Interviewer: How does a helical minibinder hold a surface where acidic and basic side chains crowd around a few hydrophobic ones? That is the problem posed by this polymerase nucleotidyl transferase domain-containing protein from Natrialbaceae.

The target sequence is: MRDTAPHGAAGSGPGTGGDADAADAFAERVRAEHGDAIRDLVVFGDAVRGDRDVHAEAEVLIVLEEEDEERERQLEALAETVGAEYGVVFSPYVLPADRVEKREEHPLLQRAFAEGRSYV

The 90-residue starting binder is: LSPHGIRALQRFAEEYVRNMAVLARENDQAMENEAASLRRRGREAGLSEEEIDRRVETLEREYKEDFEKFKRERRSRFDKRFAALAEKLA

Co-folded model of the target and the binder:
Amino acid sequence: MRDTAPHGAAGSGPGTGGDADAADAFAERVRAEHGDAIRDLVVFGDAVRGDRDVHAEAEVLIVLEEEDEERERQLEALAETVGAEYGVVFSPYVLPADRVEKREEHPLLQRAFAEGRSYV
Amino acid sequence: LSPHGIRALQRFAEEYVRNMAVLARENDQAMENEAASLRRRGREAGLSEEEIDRRVETLEREYKEDFEKFKRERRSRFDKRFAALAEKLA
């Protein structure tokens, strides 16, 4: 039987924890500070390796229960803070749930839900 | 800043522009497809053409507004990464 515990002490691959650690940290902060307002938080897109002299990049769809411009600004600022701490550039996209539910063919949403990992 | 560094900055910016153009085309196509679907469903539901037009206008406005937000966010991140790359290469 294969070991199914993917996280633990030393992983087998170098540098594989950076993006995942950043996404976990961001999701934890979002749950702690905005929890009741968040319908979904989805990290997706190509993880950009930092091998091109720039920080890694992660795309994040944040689905709010209701439209809220102040909360959107707070989430964008939080993404910047956490990203700086982990060396990752987050690209946060904040949309209210009713708009997400109306969009069947939106290419960003299709990528997020087909390829992404939900943290909420 | 060396000639090599200048070329690296140029490639970084050109990739950003190319990627944004692709996203814009995809956004426009999705908007057009969903507007057509909305018109079809509205007629099937018996809505007047005026009501259908209003709903399509709202859908198109929302697509454009949301994409403008995406562009502003992507541009803000590009500016920061471009400046950091320029500093690193200096």
């Amino acid at each position: 039987m294969r070991d199914t515990a993917p996280h633990g002490a030393a992983g087998s691959g170098p540098g594989t924890g950076g993006d995942a650690d950043a996404a976990d940290a961001f999701a934890e902060r979002v749950r702690a500070e905005h929890g009741d307002a968040i319908r979904d938080l989805v990290v997706f897109g190509d993880a950009v390796r930092g091998d091109r002299d720039v920080h890694a990049e992660a795309e994040v769809l944040i689905v709010l229960e209701e439209e809220d411009e102040e909360r959107e600004r707070q989430l964008e600022a939080l993404a910047e803070t956490v990203g700086a701490e982990y060396g990752v550039v987050f690209s946060p996209y904040v949309l209210p749930a009713d708009r997400v539910e109306k969009r069947e063919e939106h290419p960003l949403l299709q990528r997020a839900f087909a390829e992404g990992r939900s943290y909420v | 800043l060396s000639p090599h560094g200048i070329r690296a900055l140029q490639r970084f910016a050109e990739e950003y522009v190319r990627n944004m153009a692709v996203l814009a085309r995809e956004n426009d196509q999705a908007m057009e497809n969903e507007a057509a679907s909305l018109r079809r469903r509205g007629r099937e539901a018996g809505l007047s053409e005026e009501e259908i037009d209003r709903r399509v206008e709202t859908l198109e406005r929302e697509y454009k507004e949301d994409f403008e937000k995406f562009k502003r966010e992507r541009r803000s991140r590009f500016d920061k990464r471009f400046a950091a790359l320029a500093e690193k290469l200096a």

Designer: Every structure and binding effect here is a computed estimate that only experiments could confirm. Each mutant is compared with the parent, meaning the best design so far.

Interviewer: The binder's Asn33 hydrogen-bonds to target Glu105, and its Lys80 forms a salt bridge with target Glu80. Would you expect N33L with K80N to loosen the binder's hold?

Designer: Yes, the predicted hold loosens, and no reliable binding mode emerges. Losing either polar link could be responsible.

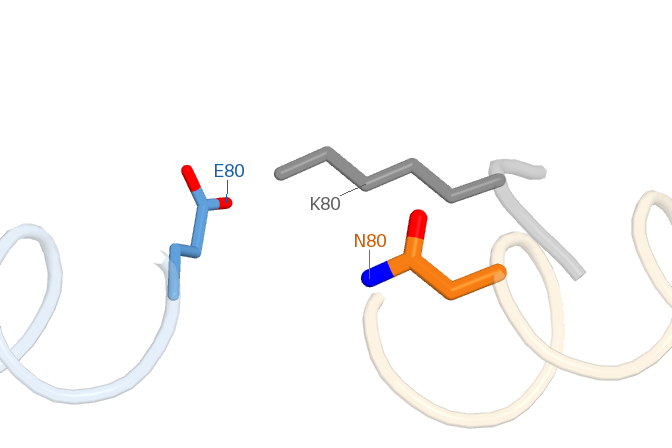
K80N beside target Glu80, with the old side chain gray, the new one orange and the target residue blue. Dashes in these pictures mark polar contacts in a single prediction; only those that persist from model to model count as bonds in the text.

Interviewer: Glu26, on the binder's first helix, rests against target Pro107. Tell me what E26Y does to affinity.

Designer: It lowers the predicted affinity. An aromatic ring can stack on proline, but this mutant has no dependable placement to show what happens here.

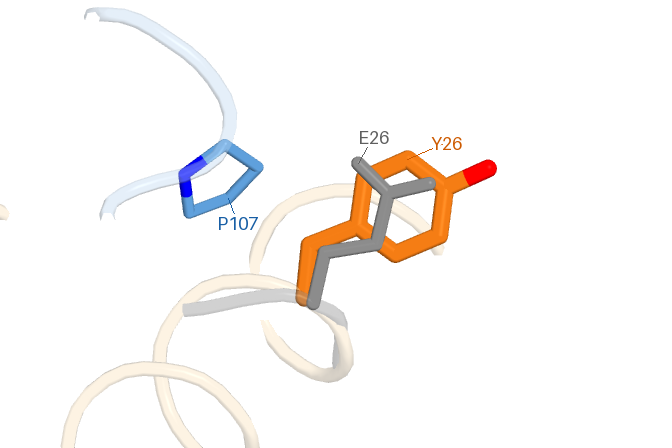
E26Y laid onto the parent's pose, near target Pro107.

Interviewer: On the binder's second helix, Tyr63 lies against target Arg103 and His106, while Arg74 pairs with target Glu59. With Y63L and R74F, is binding tightened or loosened?

Designer: Loosened, by the look of the prediction, with the docking uncertain. Replacing a salt bridge with a nonpolar ring may be costly, but so may losing the tyrosine.

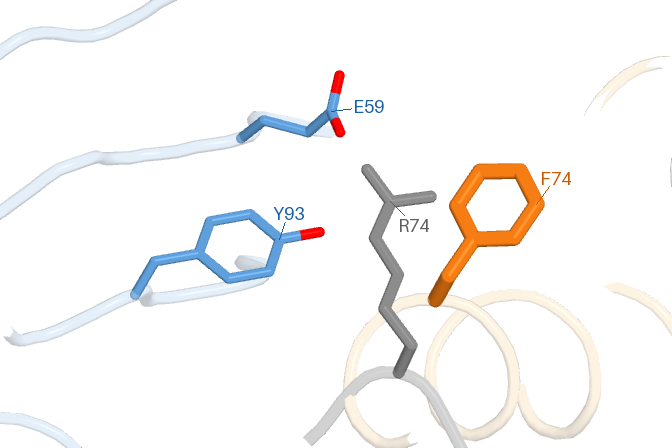
R74F with target Glu59 and Tyr93.

Interviewer: Binder Arg77 leans on target Val89. Does R77D weaken binding?

Designer: Yes, it is predicted to, and the binder finds no convincing position. A new negative charge may be unwelcome near target Glu57 and Glu80.

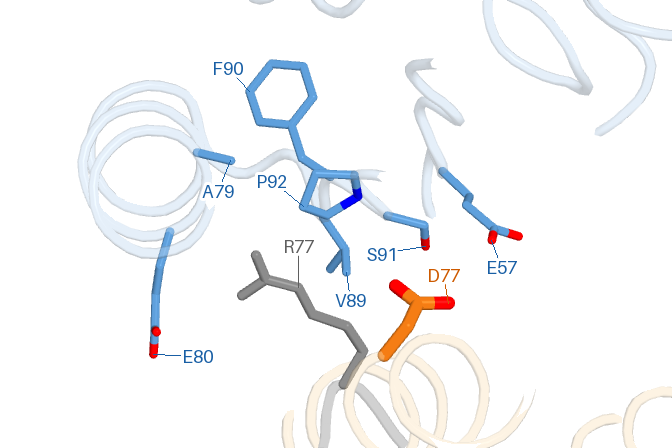
R77D among target residues including Glu57, Glu80 and Val89.

Interviewer: Back at binder Glu26, against target Pro107, would you expect E26M to loosen the hold?

Designer: Yes, the modelled hold loosens, without a trustworthy arrangement. Flexible methionine and bulky tyrosine both remove a negative charge, so that charge may matter.

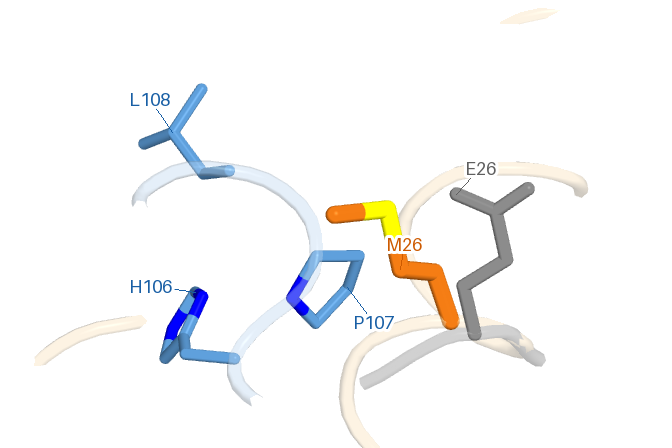
E26M laid onto the parent's pose, with target His106, Pro107 and Leu108.

Interviewer: Binder Asp66 touches target Leu95 and forms a salt bridge with target Arg99. Tell me what D66E does to affinity.

Designer: It lowers the computed affinity and leaves the geometry unresolved. Glutamate keeps the charge but adds a methylene, which suggests that length matters here.

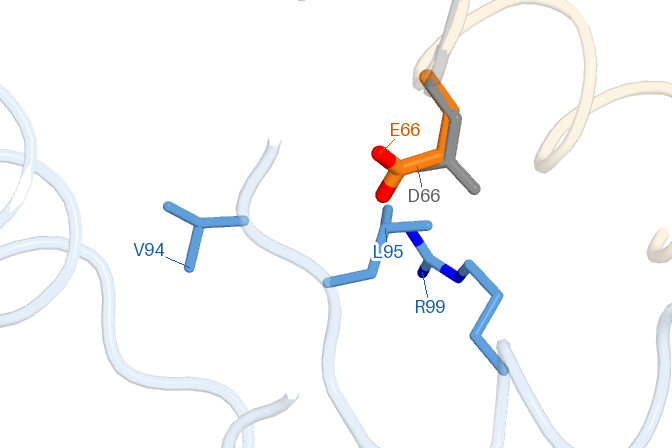
D66E laid onto the parent's pose, with target Val94, Leu95 and Arg99.

Interviewer: Suppose D66E comes with L85M, where the binder's leucine just grazes target Val54. Is binding tightened or loosened?

Designer: Loosened, according to the prediction, again with no clear docking. Methionine evidently does not make up for the longer acid.

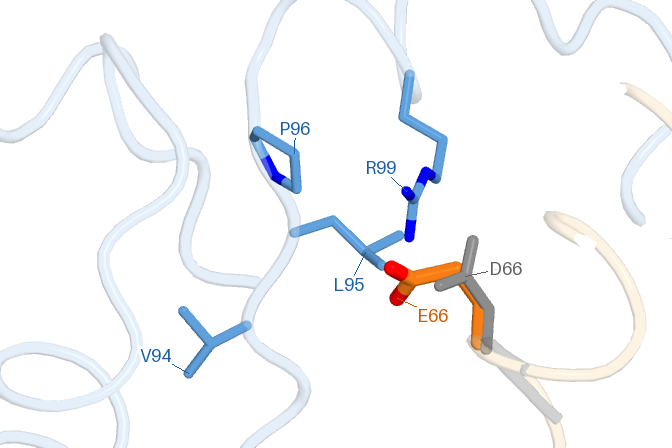
D66E laid onto the parent's pose, with target Val94, Leu95, Pro96 and Arg99.

Interviewer: Binder Glu34 contacts target Arg103 and Glu105 and hydrogen-bonds to the target backbone at Glu104 and Glu105. Does E34V weaken binding?

Designer: Yes, predicted binding weakens, and the complex is poorly defined. Valine cannot make those side-chain hydrogen bonds, and its branching suits helices poorly, so the cost could lie within the binder too.

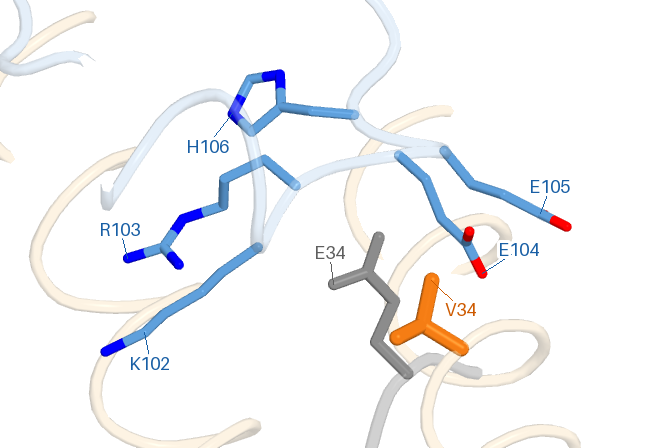
E34V beside target residues Lys102 through His106.

Interviewer: Take that glutamate together with binder Tyr63, which meets target Arg103 and His106. Would you expect E34A with Y63F to loosen the hold?

Designer: Yes, the computed hold loosens, with no credible placement. Alanine suits helices, so lost polar groups seem a likelier cause, though the two substitutions cannot be separated.

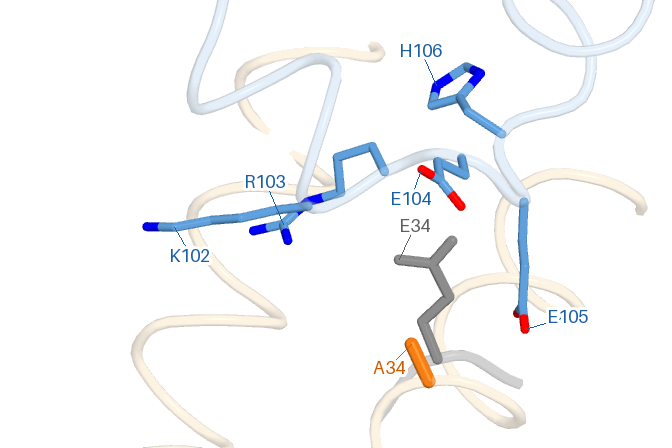
E34A beside target residues Lys102 through His106.

Interviewer: Binder Phe70 nestles against target Tyr93 and Leu108. Tell me what F70Y does to affinity.

Designer: It raises the predicted affinity, and this mutant becomes the parent. Tyr70 keeps that packing and adds a hydrogen bond to target Glu59, so it probably suits a hydrophobic patch with an acidic rim. On the binder's first helix, Asn27 and Ala30 now meet target His106, while Asn33 and Glu34 lose their hydrogen bonds.

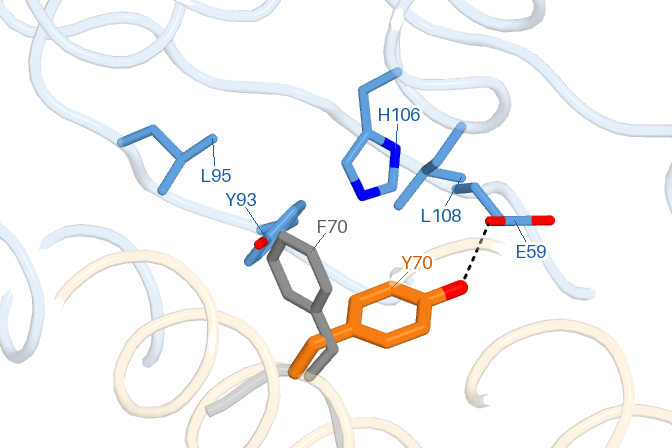
F70Y with target residues including Glu59, Tyr93 and Leu108.

Interviewer: Binder Glu34 now only brushes target Lys102 and Glu105. With E34G, is binding tightened or loosened?

Designer: Loosened, going by the prediction, and the placement becomes doubtful. Such faint contacts do not explain that, though glycine may destabilize the helix.

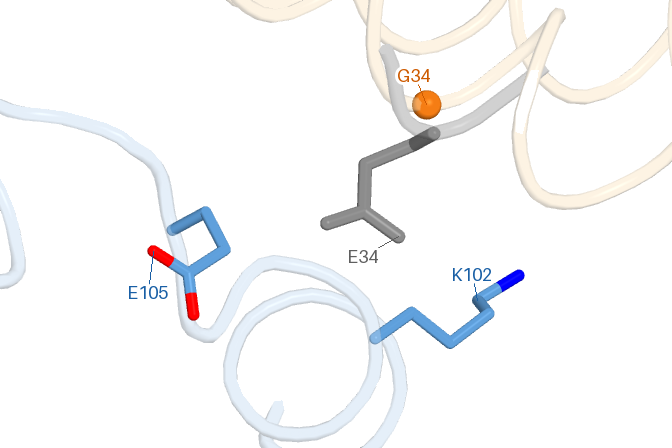
E34G near target Lys102 and Glu105.

Interviewer: Binder Glu73 sits against another acid, target Glu76. Does E73S weaken binding?

Designer: No, it strengthens predicted binding and is carried forward. Ser73 hydrogen-bonds to target Ser91 and the backbone of Pro92, so it probably trades repulsion for a close polar fit. Target Glu57 also switches its salt bridge from binder Arg74 to Arg77.

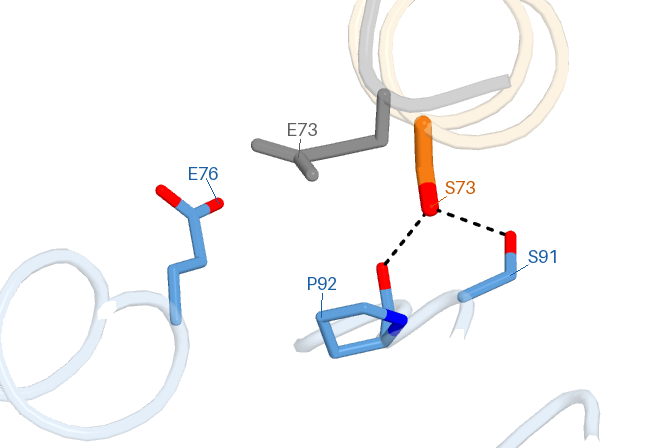
E73S with target Glu76, Ser91 and Pro92.

Interviewer: Binder Arg77 now pairs with target Glu57 and Glu59 and touches Val89 and Ser91. Binder Lys88 pairs with target Asp53. Would you expect R77A with K88M to loosen the hold?

Designer: No, the predicted hold tightens greatly, and both substitutions join the parent. Ala77 sits against target Glu57, and Met88 against target Val54. Binder Arg74 regains its bridge to Glu57, while binder Arg81 reaches the target's Val89 and His55 backbone. Less crowding among arginines and a new hydrophobic contact may both help, but neither substitution is tested alone.

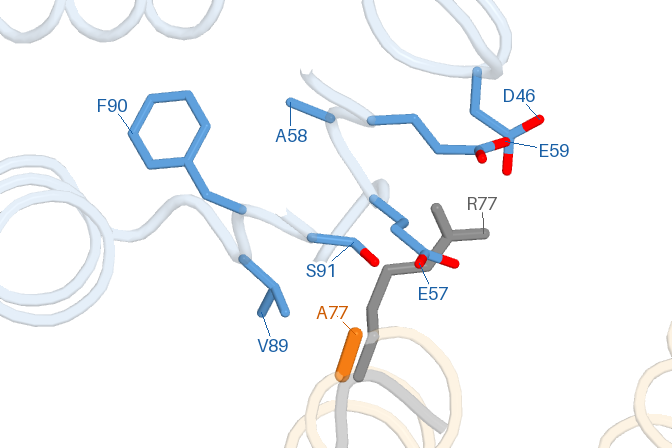
R77A among target residues including Glu57, Glu59, Val89 and Ser91.

Interviewer: Binder Glu62 touches target Arg99. Binder Lys69 pairs with target Glu72 and hydrogen-bonds to the target's Val94 backbone. Tell me what E62D with K69I does to affinity.

Designer: It lowers the expected affinity. Asp62 gains a salt bridge to Arg99, but Ile69 only skims target Glu72 and Glu76. Losing the lysine's polar links plausibly outweighs that gain, though the pair leaves this unproven.

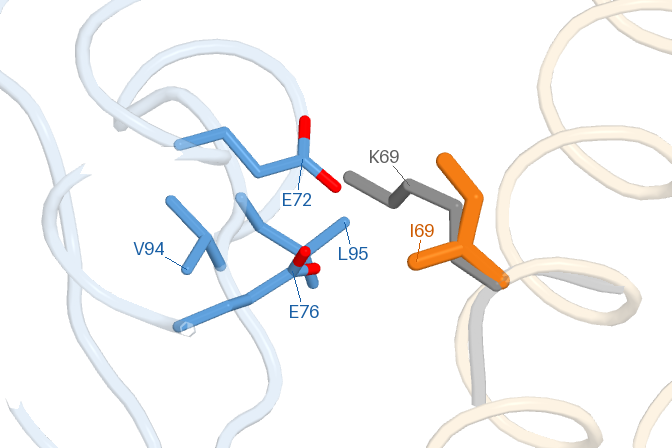
K69I with target Glu72, Glu76, Val94 and Leu95.

Interviewer: In this parent, binder Glu26 touches target Pro107 and also pairs with target Arg111. With E26L, is binding tightened or loosened?

Designer: Greatly loosened, as modelled. The binder docks differently, with Leu26 scarcely reaching target Val54. As with tyrosine and methionine, the missing carboxylate is a likely cause.

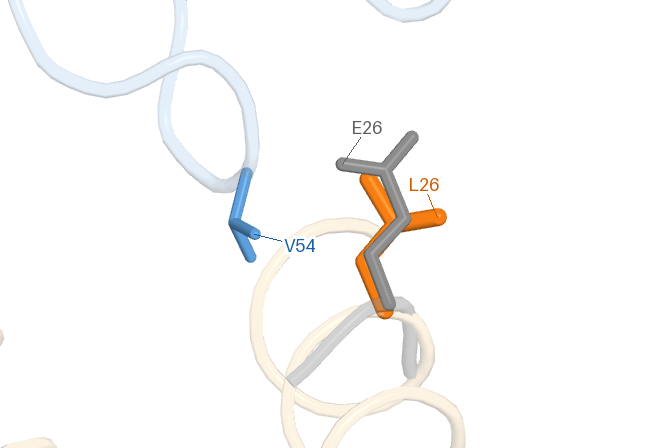
E26L near target Val54, with the parent laid onto the new pose.

Interviewer: Binder Asp66 rests on target Leu95 and now bridges target Arg99 and Arg103. Does D66H weaken binding?

Designer: Yes, in the prediction it does. The binder relocates, putting His66 against target Asp51 and Arg52. Together with D66E, this suggests that the position needs both a negative charge and a short side chain.

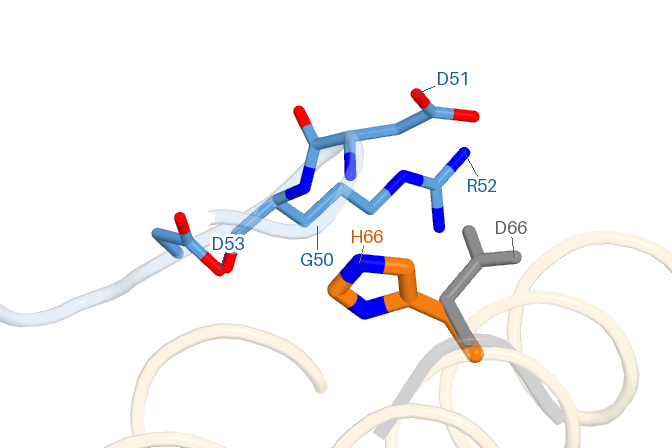
D66H near target Gly50 through Asp53, with the parent laid onto the new pose.

Interviewer: Which design comes out best overall?

Designer: The one carrying F70Y, E73S, R77A and K88M. It is predicted to bind far better than the start, with a confidently modelled interface.

Its sequence is: LSPHGIRALQRFAEEYVRNMAVLARENDQAMENEAASLRRRGREAGLSEEEIDRRVETLEREYKEDFEKYKRSRRSAFDKRFAALAEMLA

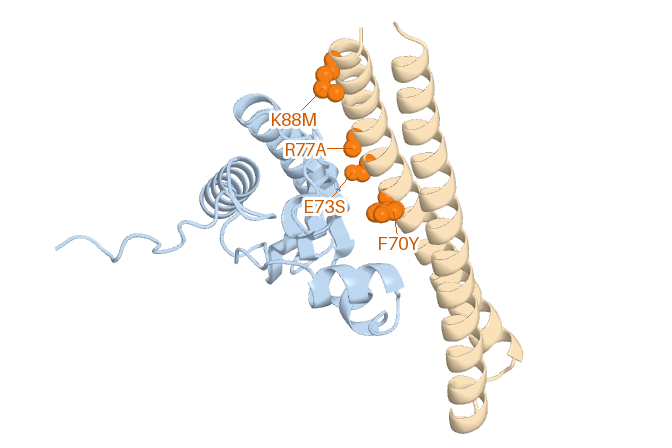
The final complex, with the target pale blue, the binder pale orange and side chains that differ from the start as orange spheres.

Interviewer: What does this target want from a binder?

Designer: The predictions favor an interface carried mainly by the binder's second helix. At its center, Tyr70 offers a ring to target Tyr93 and Leu108 and a hydroxyl to target Glu59, while small, polar Ser73 meets the target's strand. Small Ala77 and hydrophobic Met88 are favored as a pair.

Around them, the favored charges complement the target's. The binder's short Asp66 faces target Arg99 and Arg103, and its Glu26, on the first helix, faces target Arg111. Binder Lys69, Arg74, Lys80 and Arg81 meet the target's acids, although none of these is varied alone.

The predictions argue against acids at binder positions 73 and 77, nonpolar or aromatic residues at 26, larger side chains at 66, and valine or glycine at 34. They also caution against keeping every salt bridge on principle, since the largest predicted gain comes from replacing two charged residues that both had partners.